# An antibody Fv against a Sphingomonas LprI-like protein

The target is a lysozyme inhibitor LprI-like N-terminal domain-containing protein from an unclassified Sphingomonas: MLIAGGLGSAPVAAGAQQDVTTGFSRAYQACIIYGETHNTIAIPQSECDARELRAQDARLNTAYKAVVARLSPARKADLRTDERNWILARDHKCAKLPDPDLTTECKINETIKRTAYLRRYK

The starting antibody Fv is: VH: QVHLVQSGAEVKKPGASVKVSCKASGYIFTEPLIHWVRQAPGQRLEWMGWISIQFGTTRYSQKFQDRVTITRDTSASTAYMELSSLRSEDTAVYYCALVDLDSDNFAFEIWGQGTMVTVSS VL: DIVMTQSPDSLAVSLGERATINCKSSQNLYSSGNQKNMLAWYQQKPGQPPKLLFYWASTRASGVPDRFSGSGSGTDFTLTISSLQAEDVAVYYCHQTLQTPRTFGGGTKVEIK

Co-folded model of the target and the binder:
Amino acid sequence: MLIAGGLGSAPVAAGAQQDVTTGFSRAYQACIIYGETHNTIAIPQSECDARELRAQDARLNTAYKAVVARLSPARKADLRTDERNWILARDHKCAKLPDPDLTTECKINETIKRTAYLRRYK
Amino acid sequence: QVHLVQSGAEVKKPGASVKVSCKASGYIFTEPLIHWVRQAPGQRLEWMGWISIQFGTTRYSQKFQDRVTITRDTSASTAYMELSSLRSEDTAVYYCALVDLDSDNFAFEIWGQGTMVTVSS
Amino acid sequence: DIVMTQSPDSLAVSLGERATINCKSSQNLYSSGNQKNMLAWYQQKPGQPPKLLFYWASTRASGVPDRFSGSGSGTDFTLTISSLQAEDVAVYYCHQTLQTPRTFGGGTKVEIK
Repeated sequence: MLIAGGLGSAPVAAGAQQDVTTGFSRAYQACIIYGETHNTIAIPQSECDARELRAQDARLNTAYKAVVARLSPARKADLRTDERNWILARDHKCAKLPDPDLTTECKINETIKRTAYLRRYK
Repeated sequence: QVHLVQSGAEVKKPGASVKVSCKASGYIFTEPLIHWVRQAPGQRLEWMGWISIQFGTTRYSQKFQDRVTITRDTSASTAYMELSSLRSEDTAVYYCALVDLDSDNFAFEIWGQGTMVTVSS
Repeated sequence: DIVMTQSPDSLAVSLGERATINCKSSQNLYSSGNQKNMLAWYQQKPGQPPKLLFYWASTRASGVPDRFSGSGSGTDFTLTISSLQAEDVAVYYCHQTLQTPRTFGGGTKVEIK
């Protein structure tokens, strides 16, 4: 987010309350800062992104399982269908982007948003 | 209502560097990209590069990649473009433009006001 | 790099008459992923940044008068002003949005005859 969420920041400063809405892992923030500083060998942004997507997929799966655990059988089936359709939509949307790094970053952003949605799921 | 406000005009000598800022205000984007484009007097628009505000990823035009550095400060909603080893042919207006990748059109709807950089002896 | 070629370089048109601006790209601008021709048009007046008129070749940006139309596909694109008004005096640029590096046409200056 450019303003309220203007938040794809490398380190989310402890006092920057608006930046905490991005949902980036601490490992990701450390990864992209290390690459920027060139201390020894820079880790490419693409590698940081790949690691973060895996981490965000794991967080999504955890949130999904927590919701499923408290739903009736009919509602579990509905959510499973909704989640499957959401994954397909995410992948389709992000594949339109003309750069592989932008595609991965799109998936990270969409996955963070979906995890937040599931954590508020009633 | 989104505004991009750029830093003021600069006069530089050959060999110096210039750093132009571009601050976004007035709107929340989900995946903003800031592009930098320049226009020498009477010439066409020339793309220099982009930065992802959230992720910090950059791409540079091959023409400029040895001399340009694009950075951002997410907490200030600001992108910066630094061009080094300035020559007289770098005299131009430098624009920033914002694209929200969620819009899918990738066209430059929102532009900064431009920053005139003059390189002269 | 995709080369964008505009014609004519300048155009003088009487008020109320049609102005036609052509843009050719060195490569096909159709994106199968987006299912669109990735071509934009801008209007630029002196001392101002460019203003977006069209994206996806023919989709009008917000606030653009109906007298403007964008058309074309593949490598050949056209911007038309059906009835030129005084405020339409400007330089017009095409822009490919398909790939890096982003490239622009050389511009077409439209003037009142």

The site is mostly helical. It includes a hydrophobic patch around target Phe24, Tyr28 and Ile108, and a stretch from Lys93 to Glu105 that mixes charged and nonpolar side chains. Numbering runs sequentially along each chain, and residues without a heavy-chain or light-chain label are the target's.

All structures and binding outcomes here are computed, with nothing measured in a lab. Each design is built on and compared with the best so far, called the template.

## The heavy-chain loops and light-chain CDR-L1

Heavy-chain Phe55 packs against target Phe24, Tyr28, Glu105 and Ile108, and its backbone hydrogen-bonds to Gln45. Heavy-chain Arg59 forms salt bridges with Asp99 and Asp101. How would you describe the impact of proline in place of Phe55 and threonine in place of Arg59?

Result: Strongly negative, the prediction says. The pose shifts, proline loses Ile108 and the hydrogen bond, and threonine only grazes Asp99. Proline lacks a backbone NH and threonine a charge, so either could be responsible.

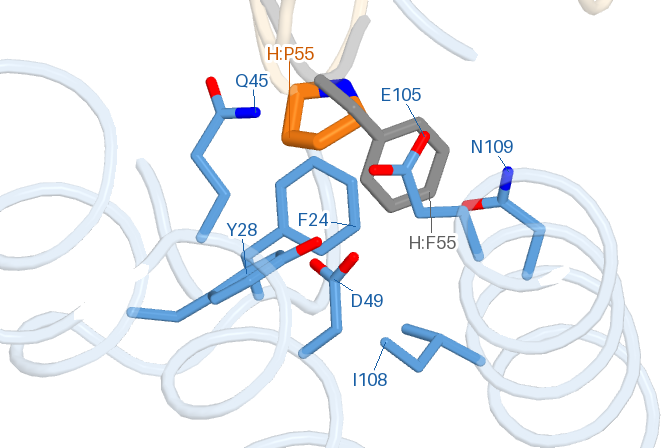
Proline in place of heavy-chain Phe55 near target Phe24, Tyr28 and Glu105, with the old side chain gray, the new one orange and target residues blue. In every panel, a dashed line is a polar contact in that particular model; the text follows the consensus of the predictions, so the two can differ.

Heavy-chain Phe29 has no steady target contact, while light-chain Asn34 rests on target Lys96 and hydrogen-bonds to its backbone. With tyrosine in place of Phe29 and glutamate in place of Asn34, should binding be better or worse?

Result: It is predicted to be worse. The pose moves, tyrosine stays clear of the target, and glutamate hardly reaches Lys96. A carboxylate cannot donate a hydrogen bond as an amide can, which may matter, though neither mutation is tested alone.

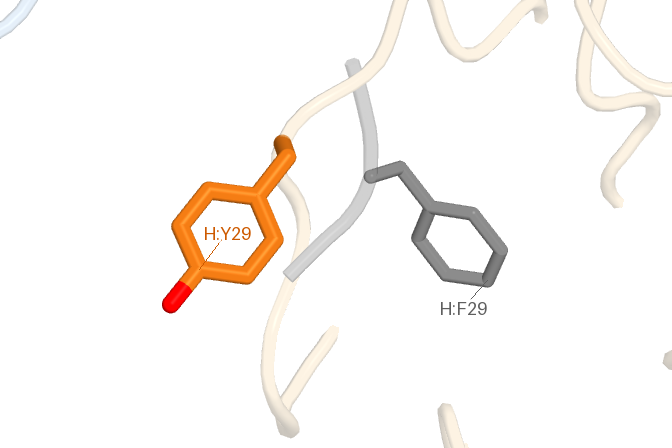
Tyrosine in place of heavy-chain Phe29, with the old binder laid onto the new pose and no target residue close enough to draw.

Heavy-chain Leu101, in CDR-H3, sits against target Leu97 and Leu102. Would proline in place of Leu101 be a gain or a loss?

Result: A large predicted loss, with no reliable docking arrangement. Proline probably both shortens the hydrophobic reach and constrains the loop.

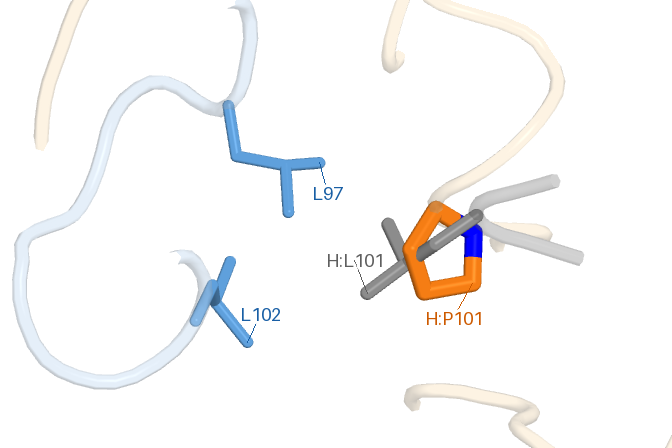
Proline in place of heavy-chain Leu101, with target Leu97 and Leu102.

Heavy-chain Gly26 makes no lasting contact, heavy-chain Phe55 occupies the hydrophobic patch, and heavy-chain Thr57 packs on target Gln45 and hydrogen-bonds to Glu105. Is a design with leucine in place of Gly26, asparagine in place of Phe55 and glutamate in place of Thr57 better or worse at binding?

Result: Far worse in the prediction, and the complex cannot be placed with confidence. Losing the ring and adding an acid near Glu105 are both plausible causes.

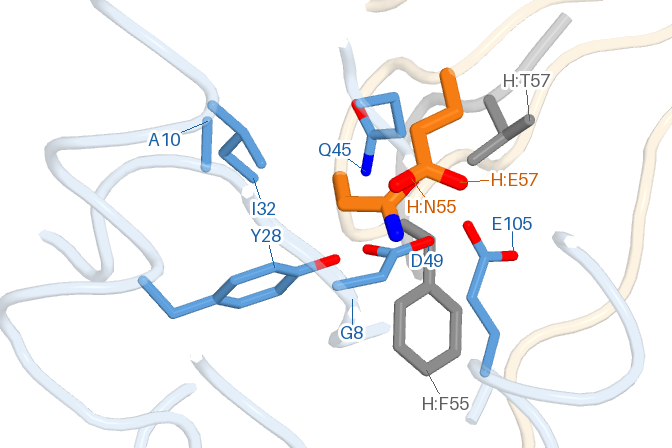
Asparagine in place of heavy-chain Phe55 and glutamate in place of heavy-chain Thr57, laid onto the earlier pose near target Tyr28, Gln45 and Glu105.

Light-chain Gly33 brushes target Lys96. Where does alanine in place of Gly33 land relative to the template?

Result: Above it in predicted binding, so this becomes the template. Alanine lightly touches Ala95 as well as Lys96. So little contact hardly explains the gain, and a less flexible CDR-L1 may contribute.

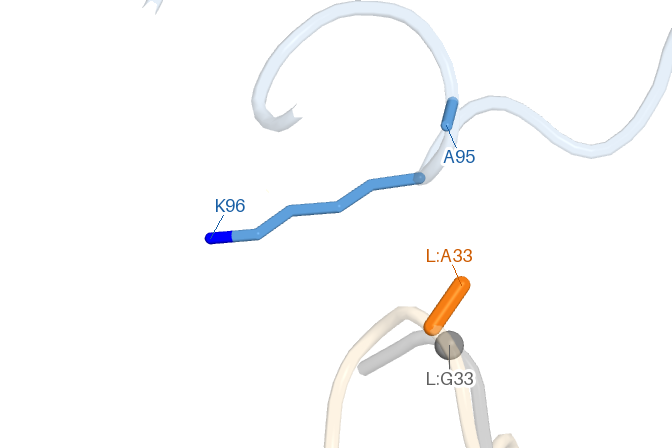
Alanine in place of light-chain Gly33, beside target Ala95 and Lys96.

## CDR-H1 and its neighbors

Heavy-chain Glu31 hydrogen-bonds to target Asn109 but lies near the like-charged Glu105. Which direction does affinity move with methionine in place of Glu31?

Result: Predicted affinity stays about level, and the template is unchanged. Methionine packs against Glu105, Cys106 and Asn109. Relief from repulsion may be offset by the lost hydrogen bond.

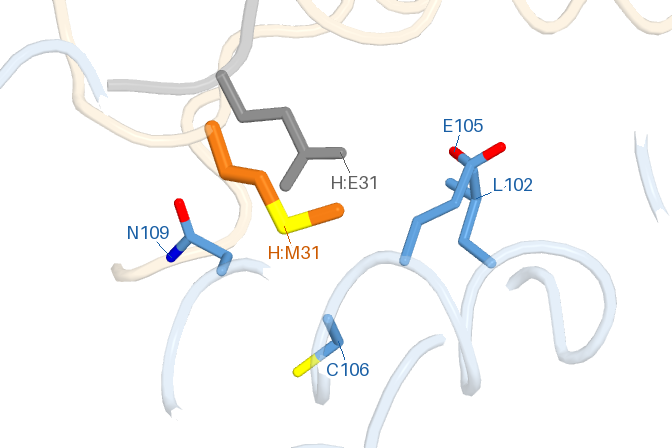
Methionine in place of heavy-chain Glu31, near target Glu105, Cys106 and Asn109.

Heavy-chain Ile28 only skims target Gln17. What is the impact of threonine in place of Ile28?

Result: Negligible, as modelled, and the mutation is not kept. Threonine skims Gln17 too, suggesting that this position is peripheral.

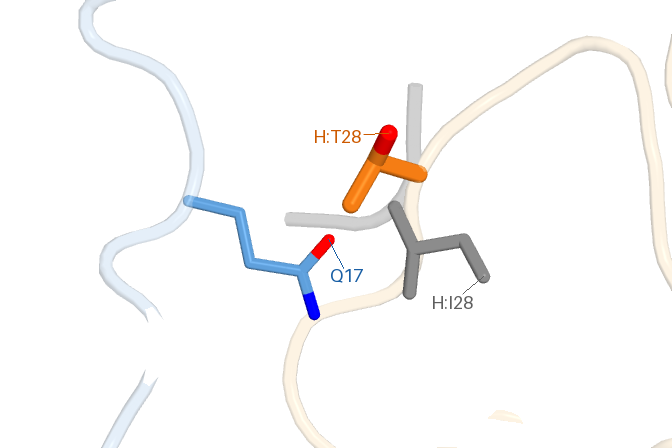
Threonine in place of heavy-chain Ile28, near target Gln17.

Heavy-chain Tyr27 grazes target Gln17, heavy-chain Phe55 covers the hydrophobic patch and Asn109, and light-chain Ala33 brushes Ala95 and Lys96. Should a design with phenylalanine in place of Tyr27, leucine in place of Phe55 and threonine in place of Ala33 bind better or worse?

Result: Worse, according to the prediction. In a shifted pose, the new phenylalanine has no steady contact, while threonine packs on Ala95 and Lys96 and hydrogen-bonds to the Ala95 backbone. Leucine keeps only Phe24 and Glu105, and that thinner packing may outweigh threonine's additions.

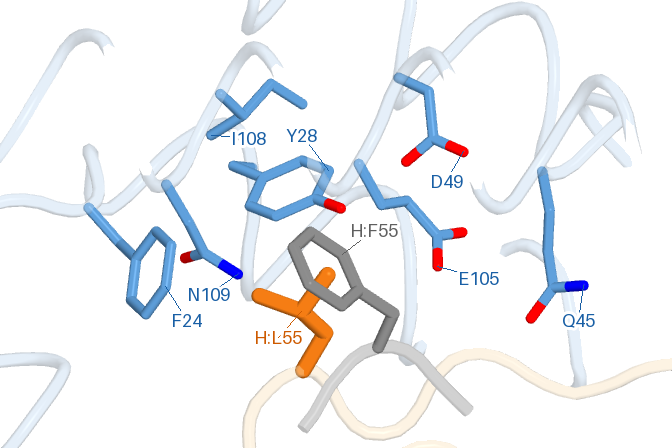
Leucine in place of heavy-chain Phe55, with target Phe24, Tyr28, Glu105 and Ile108.

Heavy-chain Ile28 still skims target Gln17, and heavy-chain Glu31 still sits by Glu105 and Asn109. Would threonine in place of Ile28 together with methionine in place of Glu31 be a gain or a loss?

Result: Neither, by the prediction, so the template stands. Threonine leaves Gln17, and methionine again packs on Glu105, Cys106 and Asn109. These individually neutral mutations appear neutral together too.

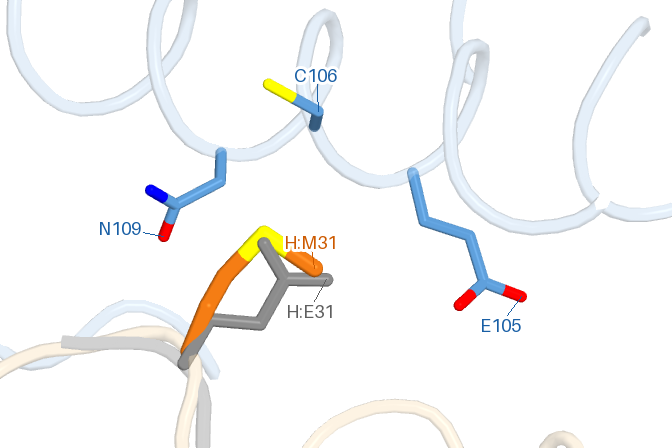
Methionine in place of heavy-chain Glu31, with target Glu105, Cys106 and Asn109.

## CDR-H2 and the third loops

Heavy-chain Leu101 spans target Leu97 and Leu102. Is the design with isoleucine in place of Leu101 stronger or weaker than the template?

Result: Weaker, in predicted binding. Isoleucine holds Leu97 but misses Leu102, and some CDR-H2 contacts also disappear. It branches closer to the backbone than leucine, so shape seems to matter as well as hydrophobicity.

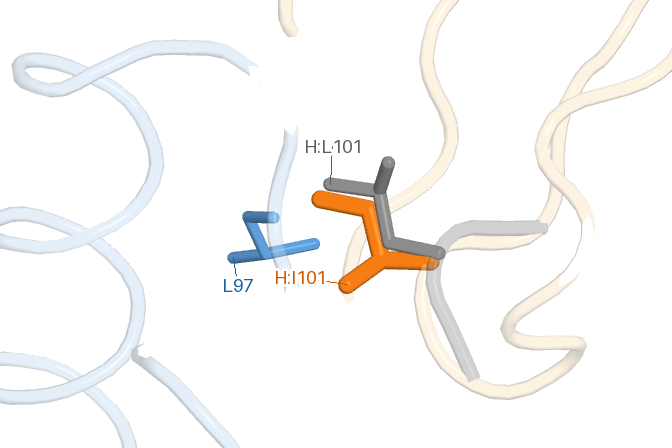
Isoleucine in place of heavy-chain Leu101 beside target Leu97, with the old binder laid onto the new pose.

Heavy-chain Gln54 packs on target Thr21, and light-chain Arg102 has no steady partner. Where does a design with tyrosine in place of each land relative to the template?

Result: Above it in the prediction, and both mutations carry forward. Heavy-chain Tyr54 spreads over Asp19, Val20 and Thr21, while light-chain Tyr102 just reaches Pro98. The rings probably cover more surface, but their contributions cannot be separated.

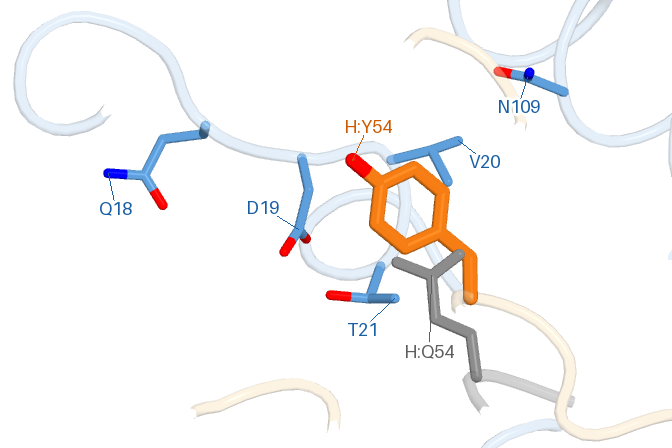
Tyrosine in place of heavy-chain Gln54, against target Asp19, Val20 and Thr21.

Heavy-chain Thr57 leans on target Gln45 and hydrogen-bonds to Glu105. Which way does affinity move with arginine in place of Thr57?

Result: Predicted affinity moves downward. Arginine forms salt bridges with Asp49, Asp101 and Glu105, so the contacts do not explain the decline. Confining a long, charged side chain may cost more than those pairings return.

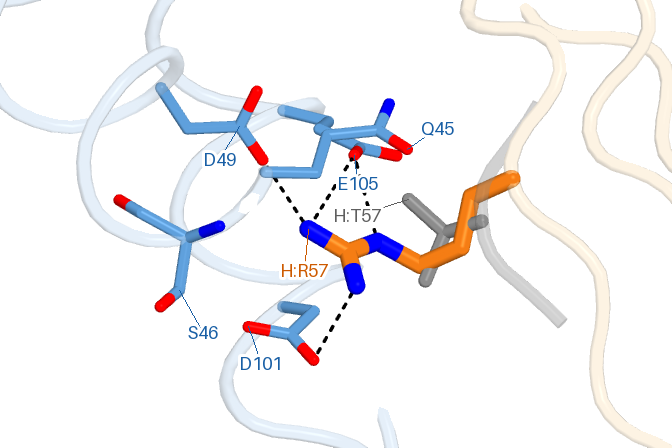
Arginine in place of heavy-chain Thr57, among target Gln45, Asp49, Asp101 and Glu105.

Heavy-chain Glu31 lies near the like-charged target Glu105, heavy-chain Ser52 grazes that same residue, and heavy-chain Gly56 has no steady contact. How would you describe the impact of methionine in place of Glu31, with asparagine in place of both Ser52 and Gly56?

Result: Positive, the prediction says, and this becomes the template. Methionine packs on Glu105 and Cys106. Heavy-chain Asn52 packs on Leu102 and hydrogen-bonds to Glu105, and heavy-chain Asn56 brushes Gln29, Ile32 and Gln45. The pose shifts, moving the backbone hydrogen bond of heavy-chain Phe55 from Gln45 to Gln29. Methionine alone is neutral on an earlier template, so the asparagines or the combination probably supply the gain.

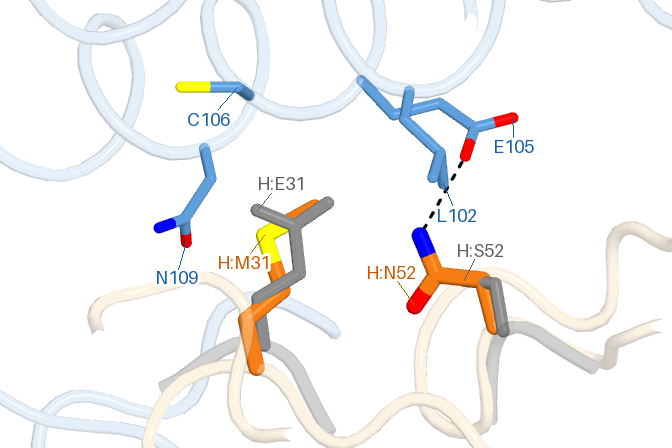
Methionine in place of heavy-chain Glu31 and asparagine in place of heavy-chain Ser52, near target Leu102, Glu105 and Cys106.

Heavy-chain Arg59 pairs with target Asp99 and Asp101. Should phenylalanine in place of Arg59 bind better or worse than the template?

Result: It is expected to bind worse. The ring makes only slight contact with Asp99, the pose shifts, and heavy-chain Trp50 loses its hydrogen bond to Asp99. This acidic loop seems to need a positive partner.

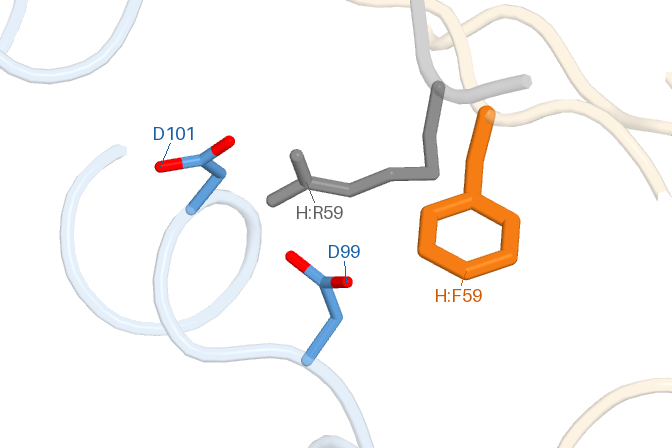
Phenylalanine in place of heavy-chain Arg59, near target Asp99 and Asp101.

Heavy-chain Phe55 now packs on target Phe24, Tyr28, Glu105, Ile108 and Asn109, with its backbone bonded to Gln29. Would leucine in place of Phe55, on its own, be a gain or a loss?

Result: A predicted loss. Leucine again retains only Phe24 and Glu105, and the hydrogen bond goes. With the mutation isolated, the likely lesson is that a smaller aliphatic side chain cannot cover this patch as the ring does.

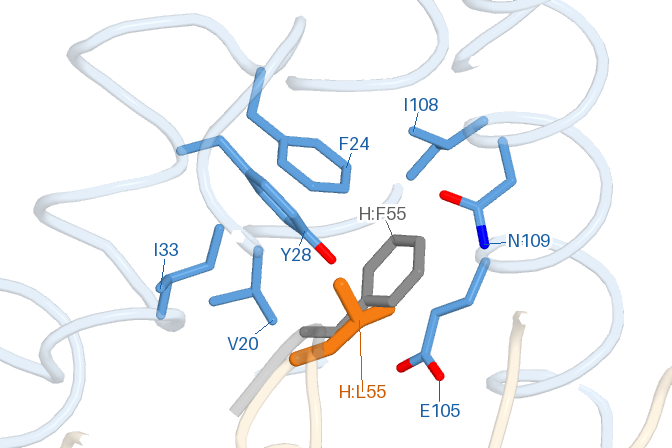
Leucine in place of heavy-chain Phe55, with target Phe24, Tyr28, Glu105, Ile108 and Asn109.

The backbone of heavy-chain Thr58 hydrogen-bonds to target Gln45, and light-chain Tyr102 now packs on Pro98 and hydrogen-bonds to its backbone. Is a design with histidine in place of each better or worse at binding?

Result: Worse, as computed. The pose changes and neither histidine keeps a steady contact. Histidine may be too short to stand in for the tyrosine, but either mutation could cause the decline.

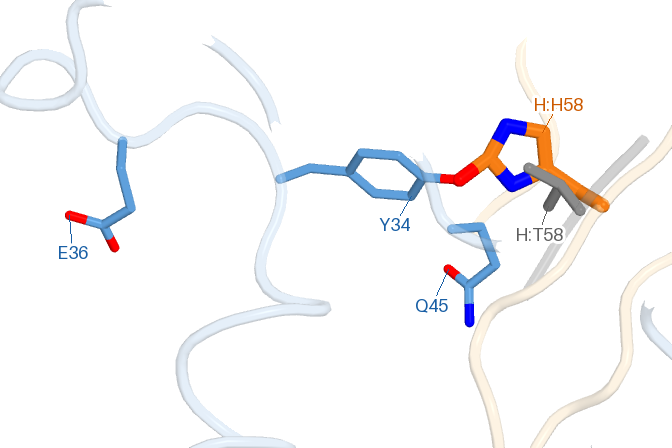
Histidine in place of heavy-chain Thr58, near target Tyr34, Glu36 and Gln45.

Heavy-chain Leu101 still rests against target Leu97 and Leu102. Where does glutamate in place of Leu101 land relative to the template?

Result: Far below it in predicted binding. Glutamate makes no steady contact and the pose shifts, probably because a charged group is a poor partner for these leucines.

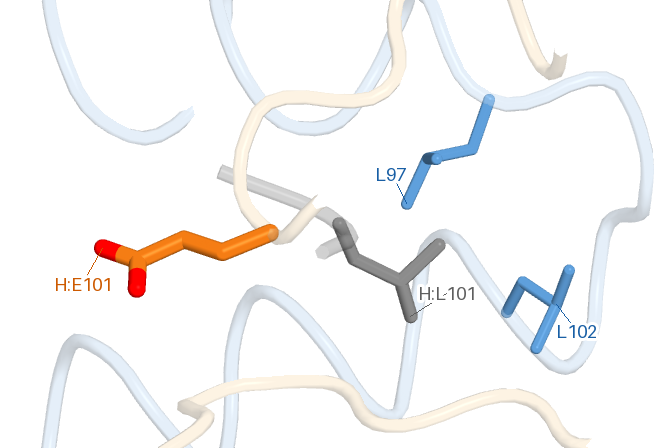
Glutamate in place of heavy-chain Leu101, with target Leu97 and Leu102.

## What this target wants

The best design carries heavy-chain Met31, Asn52, Tyr54 and Asn56 with light-chain Ala33 and Tyr102. It has a confidently modelled interface and is predicted to bind far better than the start.

Its sequence is: VH: QVHLVQSGAEVKKPGASVKVSCKASGYIFTMPLIHWVRQAPGQRLEWMGWINIYFNTTRYSQKFQDRVTITRDTSASTAYMELSSLRSEDTAVYYCALVDLDSDNFAFEIWGQGTMVTVSS VL: DIVMTQSPDSLAVSLGERATINCKSSQNLYSSANQKNMLAWYQQKPGQPPKLLFYWASTRASGVPDRFSGSGSGTDFTLTISSLQAEDVAVYYCHQTLQTPYTFGGGTKVEIK

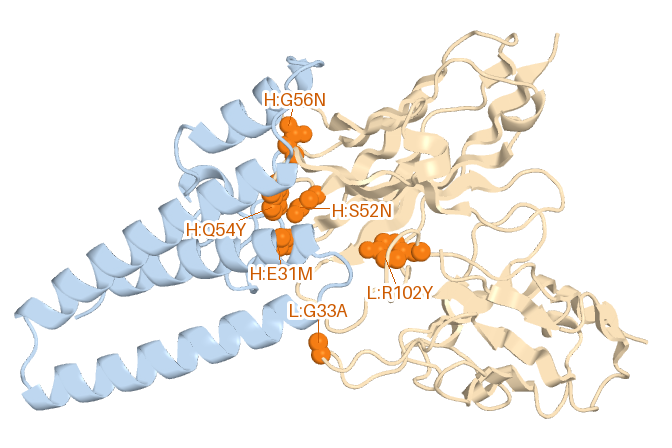
The whole final complex, with the target pale blue, the binder pale orange and side chains that differ from the start as orange spheres.

The predictions favor keeping an aromatic ring at heavy-chain 55 against target Phe24, Tyr28 and Ile108, leucine at heavy-chain 101 against Leu97 and Leu102, and arginine at heavy-chain 59 facing Asp99 and Asp101. Small, polar threonine is preferred to arginine at heavy-chain 57, and alanine to glycine at light-chain 33. Heavy-chain Trp50, Asp102 and Phe106 also contact the target, but no design tests them.

Around this core, the predictions favor tyrosines at heavy-chain 54 and light-chain 102 as a pair, reaching target Val20 and Pro98. Heavy-chain Met31, Asn52 and Asn56 are likewise favored as a group, with the methionine and Asn52 giving Glu105 uncharged neighbors.

They argue against shrinking the ring at heavy-chain 55, removing the charge at heavy-chain 59, or putting proline, glutamate or even isoleucine at heavy-chain 101. Extra salt bridges, like those from arginine at heavy-chain 57, are no guarantee of better predicted binding.